Designing a minibinder against an AraC family transcriptional regulator

The surface that this binder covers on its target, a bacterial AraC family transcriptional regulator, is mostly helical. Several isoleucines and a phenylalanine form a hydrophobic patch, bordered by glutamates, lysines and a short glycine-serine loop.

Target sequence: MSDITSSSLDESFIQKTIKTVEEHIENPQFSVEELSSIIGMSRSNLYNKLMSITGSSPSEFIRIIRLKKSLKLLEKTQMTVAEVAYKVGFNTPKIFTHYFKEEYKMTPTEYRKQKEQSPQS

Starting binder, 94 residues: QQRRERYVRRQEQKIYRLAQSIGIDKEQFMEALREELEMMEESRDEDDDDDDDDDDDDDDDDDDDDDNEKRYLKIMRRLLFLFLFDYLEKKKKQ

Predicted structure:
């Protein structure tokens, strides 16, 4: 119990931070400043802690969560790629597709096609 | 040099411990890491397209070895984060 300081605290921190981003995910103006304010840390401290745990800046962290959430929308709904982009908080579908492709090495349309083939076989 | 190797080993150990705490054993983690590194090797050919002009300069001087180790740790941490995300999603659904 007394050695819960490193792993357990990191898990709690990440869980709280993910939850905060998910609660504001649709707002494209949700910012690192707003995240740091809600979490109760300075921007510097937030950066250092996220970088040491997740290898990501706060901006990257928010973007990764948005991309992760978009996967379920692509799989489970018939929303267009543009609708998905806006639903997970990107300013434009073009920016969403760019980061999606960078992260998953395929476009959102390709991802959807891949998942349609898998479940139907 | 020795300090860099010690630092990398310490960071690897921290990453493995956190992975174990969420139920990902070292073998599972290493398999996923191997796949991720393979994908990076394939996408190196794509790196030719650079929408560059952001032309920023890195202010660090001796970096080729450091860059590889930083990239490696970043990939490990990113992978851990994705496992953690999935773990927390499963926990919520419970």
């Amino acid at each position: 119990m007394s050695d819960i300081t490193s792993s357990s605290l990191d898990e709690s921190f990440i869980q709280k931070t993910i939850k905060t981003v998910e609660e504001h995910i649709e707002n494209p103006q949700f910012s690192v400043e707003e995240l740091s304010s809600i979490i109760g840390m300075s921007r510097s401290n937030l950066y250092n802690k996220l970088m040491s745990i997740t290898g990501s800046s706060p901006s990257e962290f928010i973007r990764i969560i948005r991309l992760k959430k978009s996967l379920k929308l692509l799989e489970k709904t018939q929303m267009t790629v543009a609708e998905v982009a806006y639903k997970v908080g990107f300013n434009t579908p073009k920016i969403f597709t760019h980061y999606f492709k960078e992260e998953y090495k395929m476009t959102p349309t390709e991802y959807r096609k891949q998942k349609e083939q898998s479940p139907q076989s | 040099q020795q300090r860099r190797e010690r630092y990398v080993r310490r960071q690897e150990q921290k990453i493995y411990r956190l992975a174990q705490s969420i139920g990902i054993d070292k073998e599972q983690f290493m398999e996923a890491l191997r796949e991720e590194l393979e994908m990076m090797e394939e996408s190196r050919d794509e790196d030719d397209d650079d929408d560059d002009d952001d032309d920023d300069d890195d202010d660090d001087d001796d970096d080729d070895d450091d860059d590889n180790e930083k990239r490696y740790l970043k990939i490990m941490r990113r992978l851990l984060f994705l496992f953690l995300f999935d773990y927390l999603e499963k926990k919520k659904k419970q």

The binder lays its third helix across this surface. Its Phe81, Leu84 and Phe85 cover the hydrophobic patch, while Lys74, Arg78, Asp86, Glu89, Lys91 and Lys92 form salt bridges around the rim. All structures here are computed rather than measured, as is every gain, loss or neutral effect. Each round mutates the best design so far, called the template, and is compared with it.

1. F85L is superior by the score and becomes the template. The binder's Phe85 lies against target Ile18, Ile65, Lys68 and Lys69, and leucine keeps all but Lys69. The binder shifts, bringing its Leu84 onto target Ile18 and breaking the salt bridge from its Lys91 to target Glu11. The smaller side chain may let the helix settle more comfortably onto the patch.

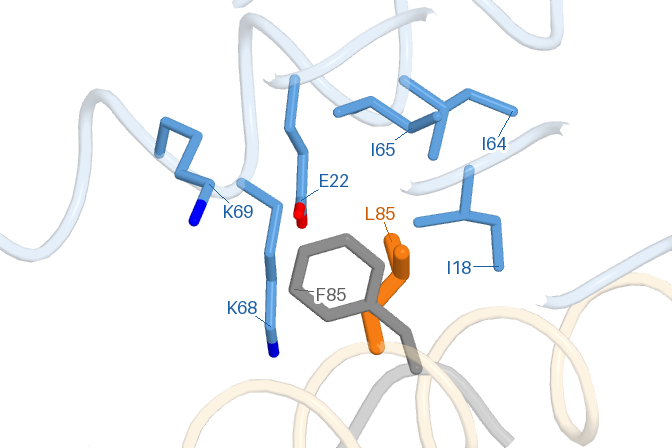
F85L beside target Ile18, Ile65, Lys68 and Lys69, with the old side chain gray, the new one orange and target residues blue. The close-ups each come from a single predicted structure, whose polar contacts are dashed; the text follows the consensus of the predictions, so the two can differ.

2. R78K with F81M is predicted to destabilize the complex severely, so the template stays. In the template, binder Arg78 hydrogen-bonds to target Thr54, Gly55 and Ser56, pairs with Glu60 and touches Ile64. Binder Phe81 sits among target Ile18, Thr54, Phe61, Ile64 and Ile65. The mutant cannot be placed reliably. Charge and hydrophobicity are conserved, which suggests that shape matters at one or both positions.

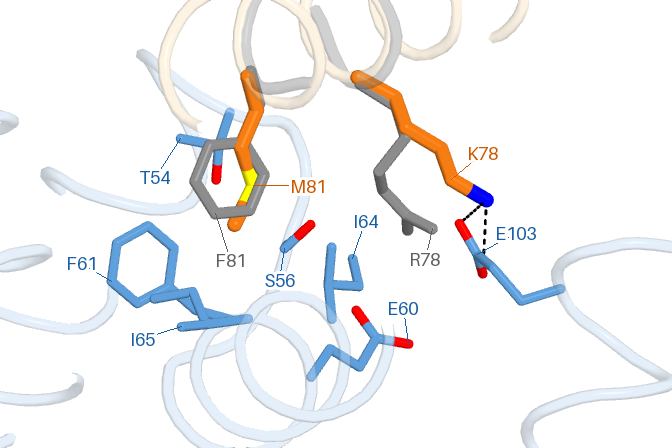
R78K and F81M with target Thr54, Ser56, Glu60, Phe61, Ile64 and Ile65.

3. D54M leaves the score essentially unchanged and is not kept. The position lies in the binder's long acidic loop, where neither aspartate nor methionine makes a lasting contact with the target in this design, which probably explains the indifference.

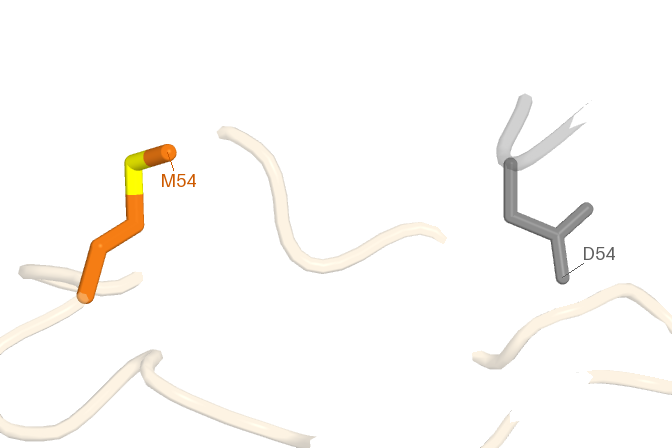
D54M, with the old binder laid onto the new pose and no target residue near enough to draw.

4. The pair F81Q and L85R is far inferior by the score and is dropped. In the template, both binder residues cover target Ile18 and Ile65, while the mutant has no dependable pose. A polar amide and a positive charge are presumably poor partners for these isoleucines, and the arginine could also be repelled by target Lys68.

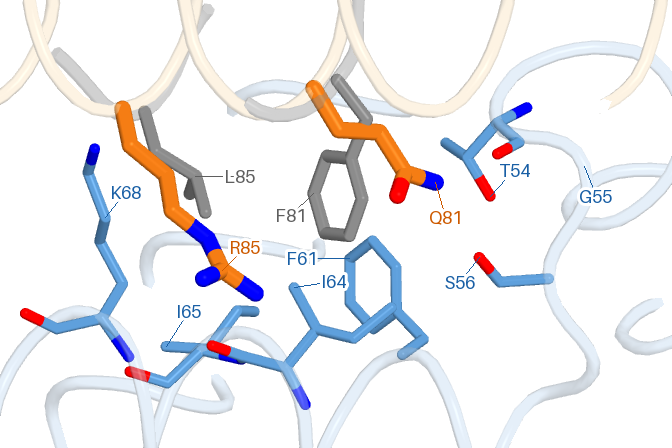
F81Q and L85R laid onto the earlier design's pose, with target Thr54, Phe61, Ile64, Ile65 and Lys68.

5. Combining L18S with R78I is predicted to destabilize the complex greatly, and neither is kept. Leu18, on the binder's first helix, only grazes target Glu11, whereas binder Arg78 engages the target's loop and Glu60. No reliable arrangement emerges for the mutant. Isoleucine cannot supply arginine's polar side-chain interactions, and serine removes hydrophobic bulk, so either mutation could be responsible.

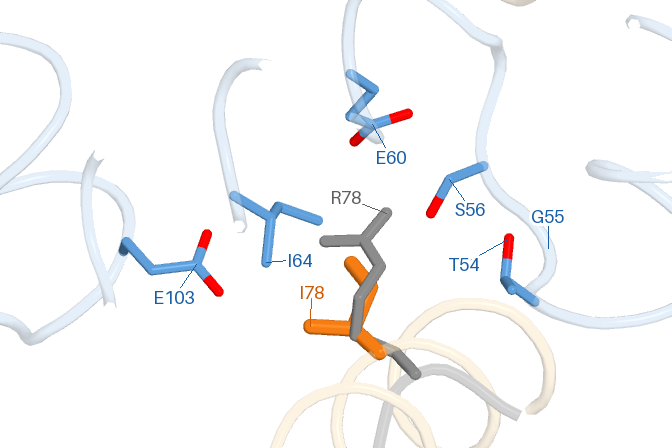
R78I with target Thr54, Gly55, Ser56, Glu60 and Ile64.

6. F81D together with L85M is far inferior by the score, and the template stands. The original residues cover the target's isoleucine cluster, but the mutant's position is too uncertain to assign contacts. Burying a carboxylate beside target Phe61, Ile64 and Ile65 should be costly, making the aspartate the likelier cause, although the methionine is not tested alone.

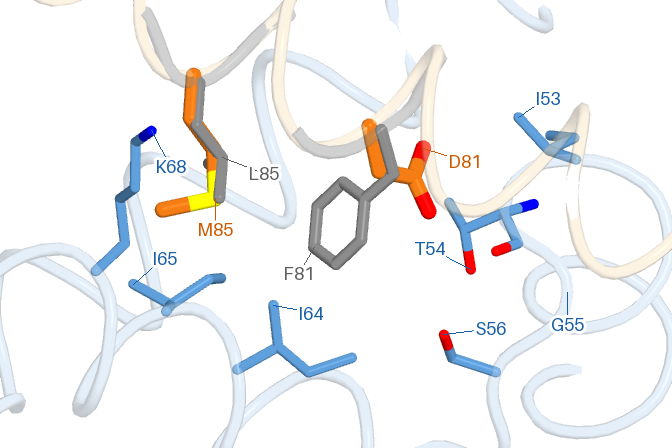
F81D and L85M laid onto the earlier design's pose, with target Thr54, Ile64, Ile65 and Lys68.

7. M39R is neutral by the score and is not carried forward. Met39, on the binder's second helix, brushes target Lys105, while arginine hydrogen-bonds to the backbone of target Tyr104. The pose shifts, and binder Lys93 is no longer close to the like charge of target Lys72. Both changes look helpful, but an exposed hydrogen bond may gain little over one made with water.

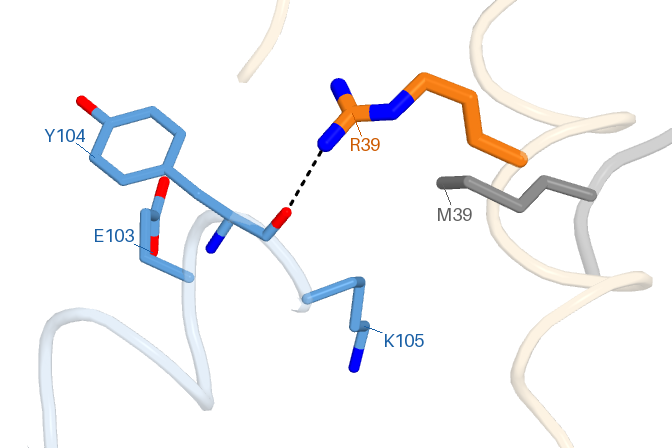
M39R beside target Glu103, Tyr104 and Lys105.

8. R78Y with L85I leaves predicted stability about the same, so the template is retained. Binder Tyr78 keeps the backbone hydrogen bond to target Thr54 and the contact with Ile64, trading Gly55, Ser56 and Glu60 for packing and a hydrogen bond with Glu103. In the shifted pose, binder Ile85 still meets target Ile65 and Lys68, but neither it nor binder Leu84 reaches target Ile18. Gains and losses may cancel.

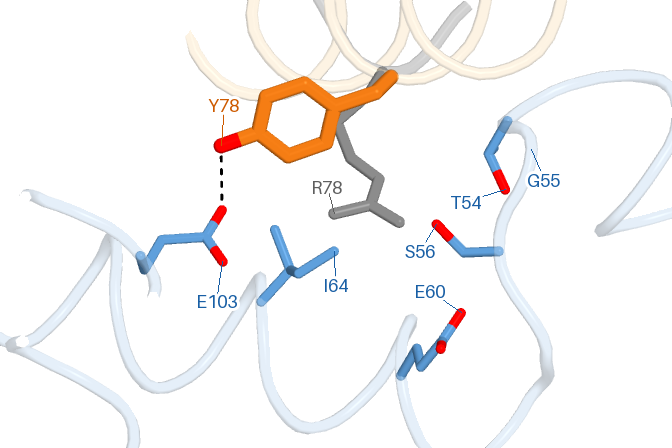
R78Y with target Thr54, Ser56, Glu60, Ile64 and Glu103.

9. L18F is predicted to stabilize the complex and enters the template. Where the binder's leucine only skims target Glu11, phenylalanine rests against it. The larger ring probably bridges the gap from the first helix and covers the aliphatic part of the glutamate, extending the interface at its edge.

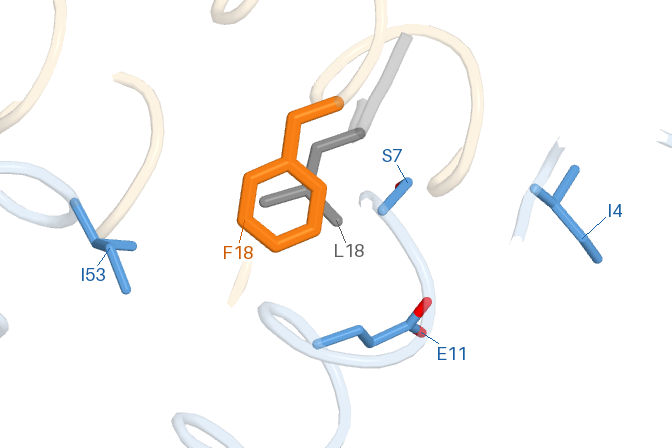
L18F with target Ile4, Ser7, Glu11 and Ile53.

10. R78K paired with L82P is far inferior by the score and is discarded. Binder Lys78 touches target Gly55 and keeps the Glu60 salt bridge, but loses the hydrogen bonds. Pro82, like the leucine it replaces, hardly meets the target. The binder shifts, and although its Lys91 regains target Glu11, its Phe18, Arg77 and Phe81 lose target Glu11, Ile53 and Ile18, respectively. Proline plausibly distorts the third helix, though the lysine may contribute.

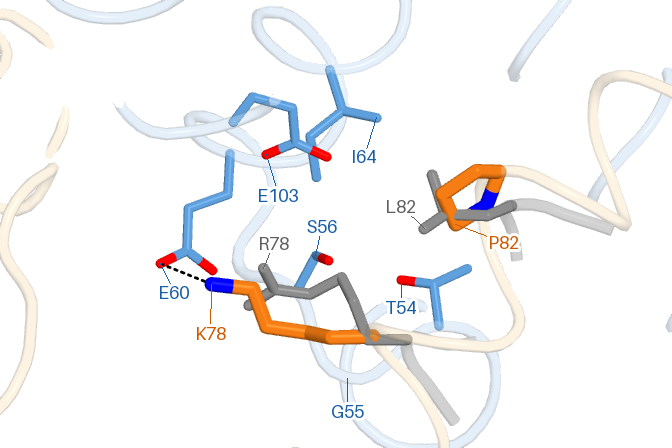
R78K and L82P with target Gly55, Ser56, Glu60, Ile64 and Glu103.

11. L88F with K93N is superior by the score, and both are carried forward. Binder Leu88 contacts target Gln15 and Ile18, and phenylalanine adds Glu11 and Ile14 along the same helix. Binder Asn93 has no persistent partner, but the mutation removes a positive charge near target Lys72 and Lys76. Elsewhere, binder Phe18 gains target Asp10, while binder Glu89 stops packing against target Lys72. Broader packing and reduced repulsion could both help.

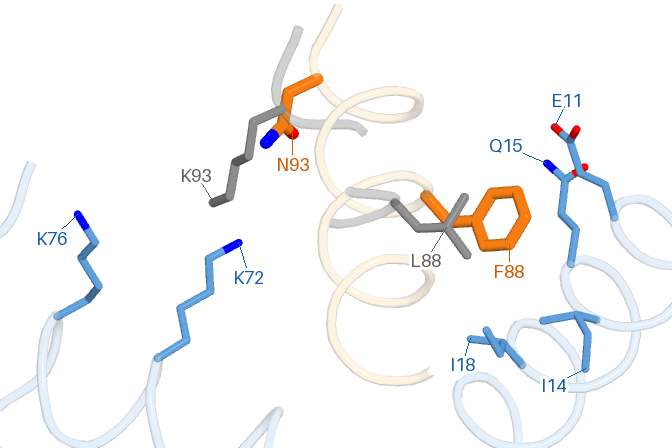
L88F and K93N with target Glu11, Ile14, Gln15, Ile18, Lys72 and Lys76.

12. D54M combined with L82Q is predicted to stabilize the complex, giving a new template. Binder Leu82 scarcely reaches target Ile64, whereas glutamine hydrogen-bonds to Lys68 and Glu103, a pair well suited to an amide that both accepts and donates. Binder Met54 now lies against target Ile95, where aspartate has no steady contact, and binder Leu85 loses target Ile65. The neutral result for D54M in round 3 points toward the glutamine, but methionine's new contact leaves the credit uncertain.

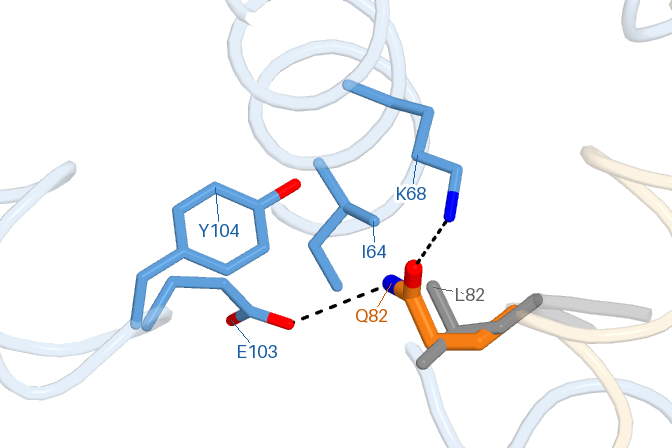
L82Q with target Ile64, Lys68, Glu103 and Tyr104.

13. With F81H and L85M, the design is far inferior by the score and is set aside. In the template, binder Phe81 nestles against target Thr54, Phe61, Ile64 and Ile65, and binder Leu85 against target Ile18 and Lys68. The mutant yields no trustworthy pose. Histidine retains a ring but may be too polar for this site, and a cost from methionine cannot be excluded.

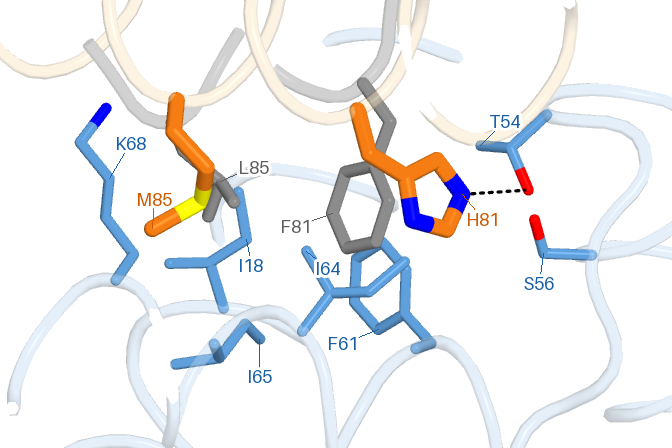
F81H and L85M with target Ile18, Thr54, Phe61, Ile64, Ile65 and Lys68.

14. K92E makes no appreciable difference to the score and is not adopted. Binder Lys92 pairs with target Glu22 but sits near target Lys69. Glutamate gives up both the bridge and that repulsion, and itself faces Glu22, while binder Glu89 is no longer close to that target acid. On this mixed rim, either charge seems to bring offsetting effects.

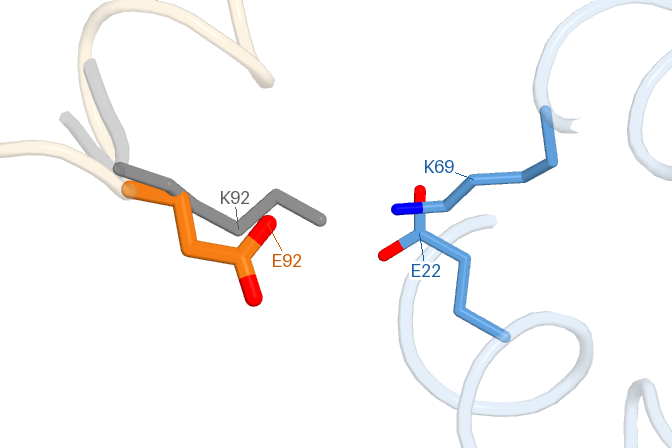
K92E with target Glu22 and Lys69.

15. D64E with R78Q scores about level with the template, which stays. Binder position 64, in the acidic loop, has no regular target contact with either side chain. Binder Gln78 loses the salt bridge to target Glu60 and the packing with Ile64, yet preserves the hydrogen bonds to Thr54, Gly55 and Ser56. This suggests that a positive charge here is dispensable.

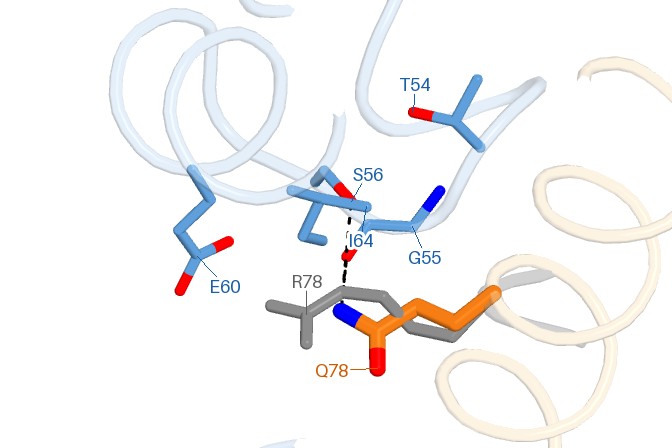
R78Q with target Thr54, Gly55, Ser56, Glu60 and Ile64.

16. S43A has little effect on predicted stability and is not kept. On the binder's second helix, serine makes glancing contact with target Lys105, and alanine packs against it. So small a peripheral contact probably adds too little to matter.

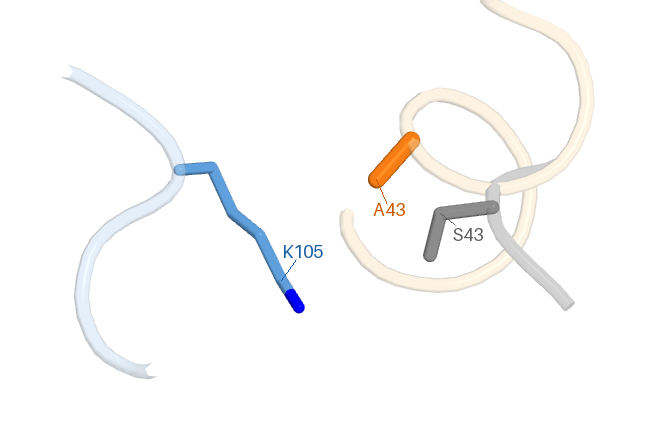
S43A beside target Lys105.

The best design is the template from round 12, which is far superior to the start by the score and has a confidently predicted interface. It carries L18F, D54M, L82Q, F85L, L88F and K93N.

Final sequence: QQRRERYVRRQEQKIYRFAQSIGIDKEQFMEALREELEMMEESRDEDDDDDDDMDDDDDDDDDDDDDNEKRYLKIMRRLLFQFLLDYFEKKKNQ

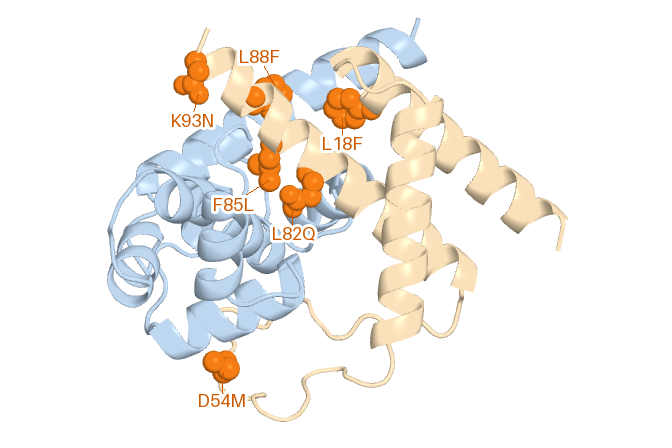
The final complex, with the target pale blue, the binder pale orange and side chains that differ from the start as orange spheres.

The predictions favor a binder whose third helix presents a hydrophobic face to the target's isoleucine patch. At its center is binder Phe81, against target Phe61, Ile64 and Ile65. Every variant replacing it fares much worse, though each carries a second mutation. Size preferences are local: leucine is favored over phenylalanine at binder position 85, while phenylalanine is favored at 18 and, in combination with Asn93, at 88. Both rings lie along the target helix bearing Glu11.

Around this core, the predictions favor hydrogen-bonding side chains. Binder position 78 accommodates arginine, glutamine or tyrosine, whereas lysine and isoleucine appear only in much poorer double mutants. Binder Gln82 suits target Lys68 and Glu103, and arrives together with binder Met54 against target Ile95. The binder's Arg77 holds the backbone of target Ser52, and its Asp86 and Glu89 pair with target lysines, though these positions are untested. Mutations at binder positions 39, 43 and 92 make little difference. The changes to avoid, as far as paired mutations can show, are polar or charged residues on the hydrophobic patch and proline within the third helix.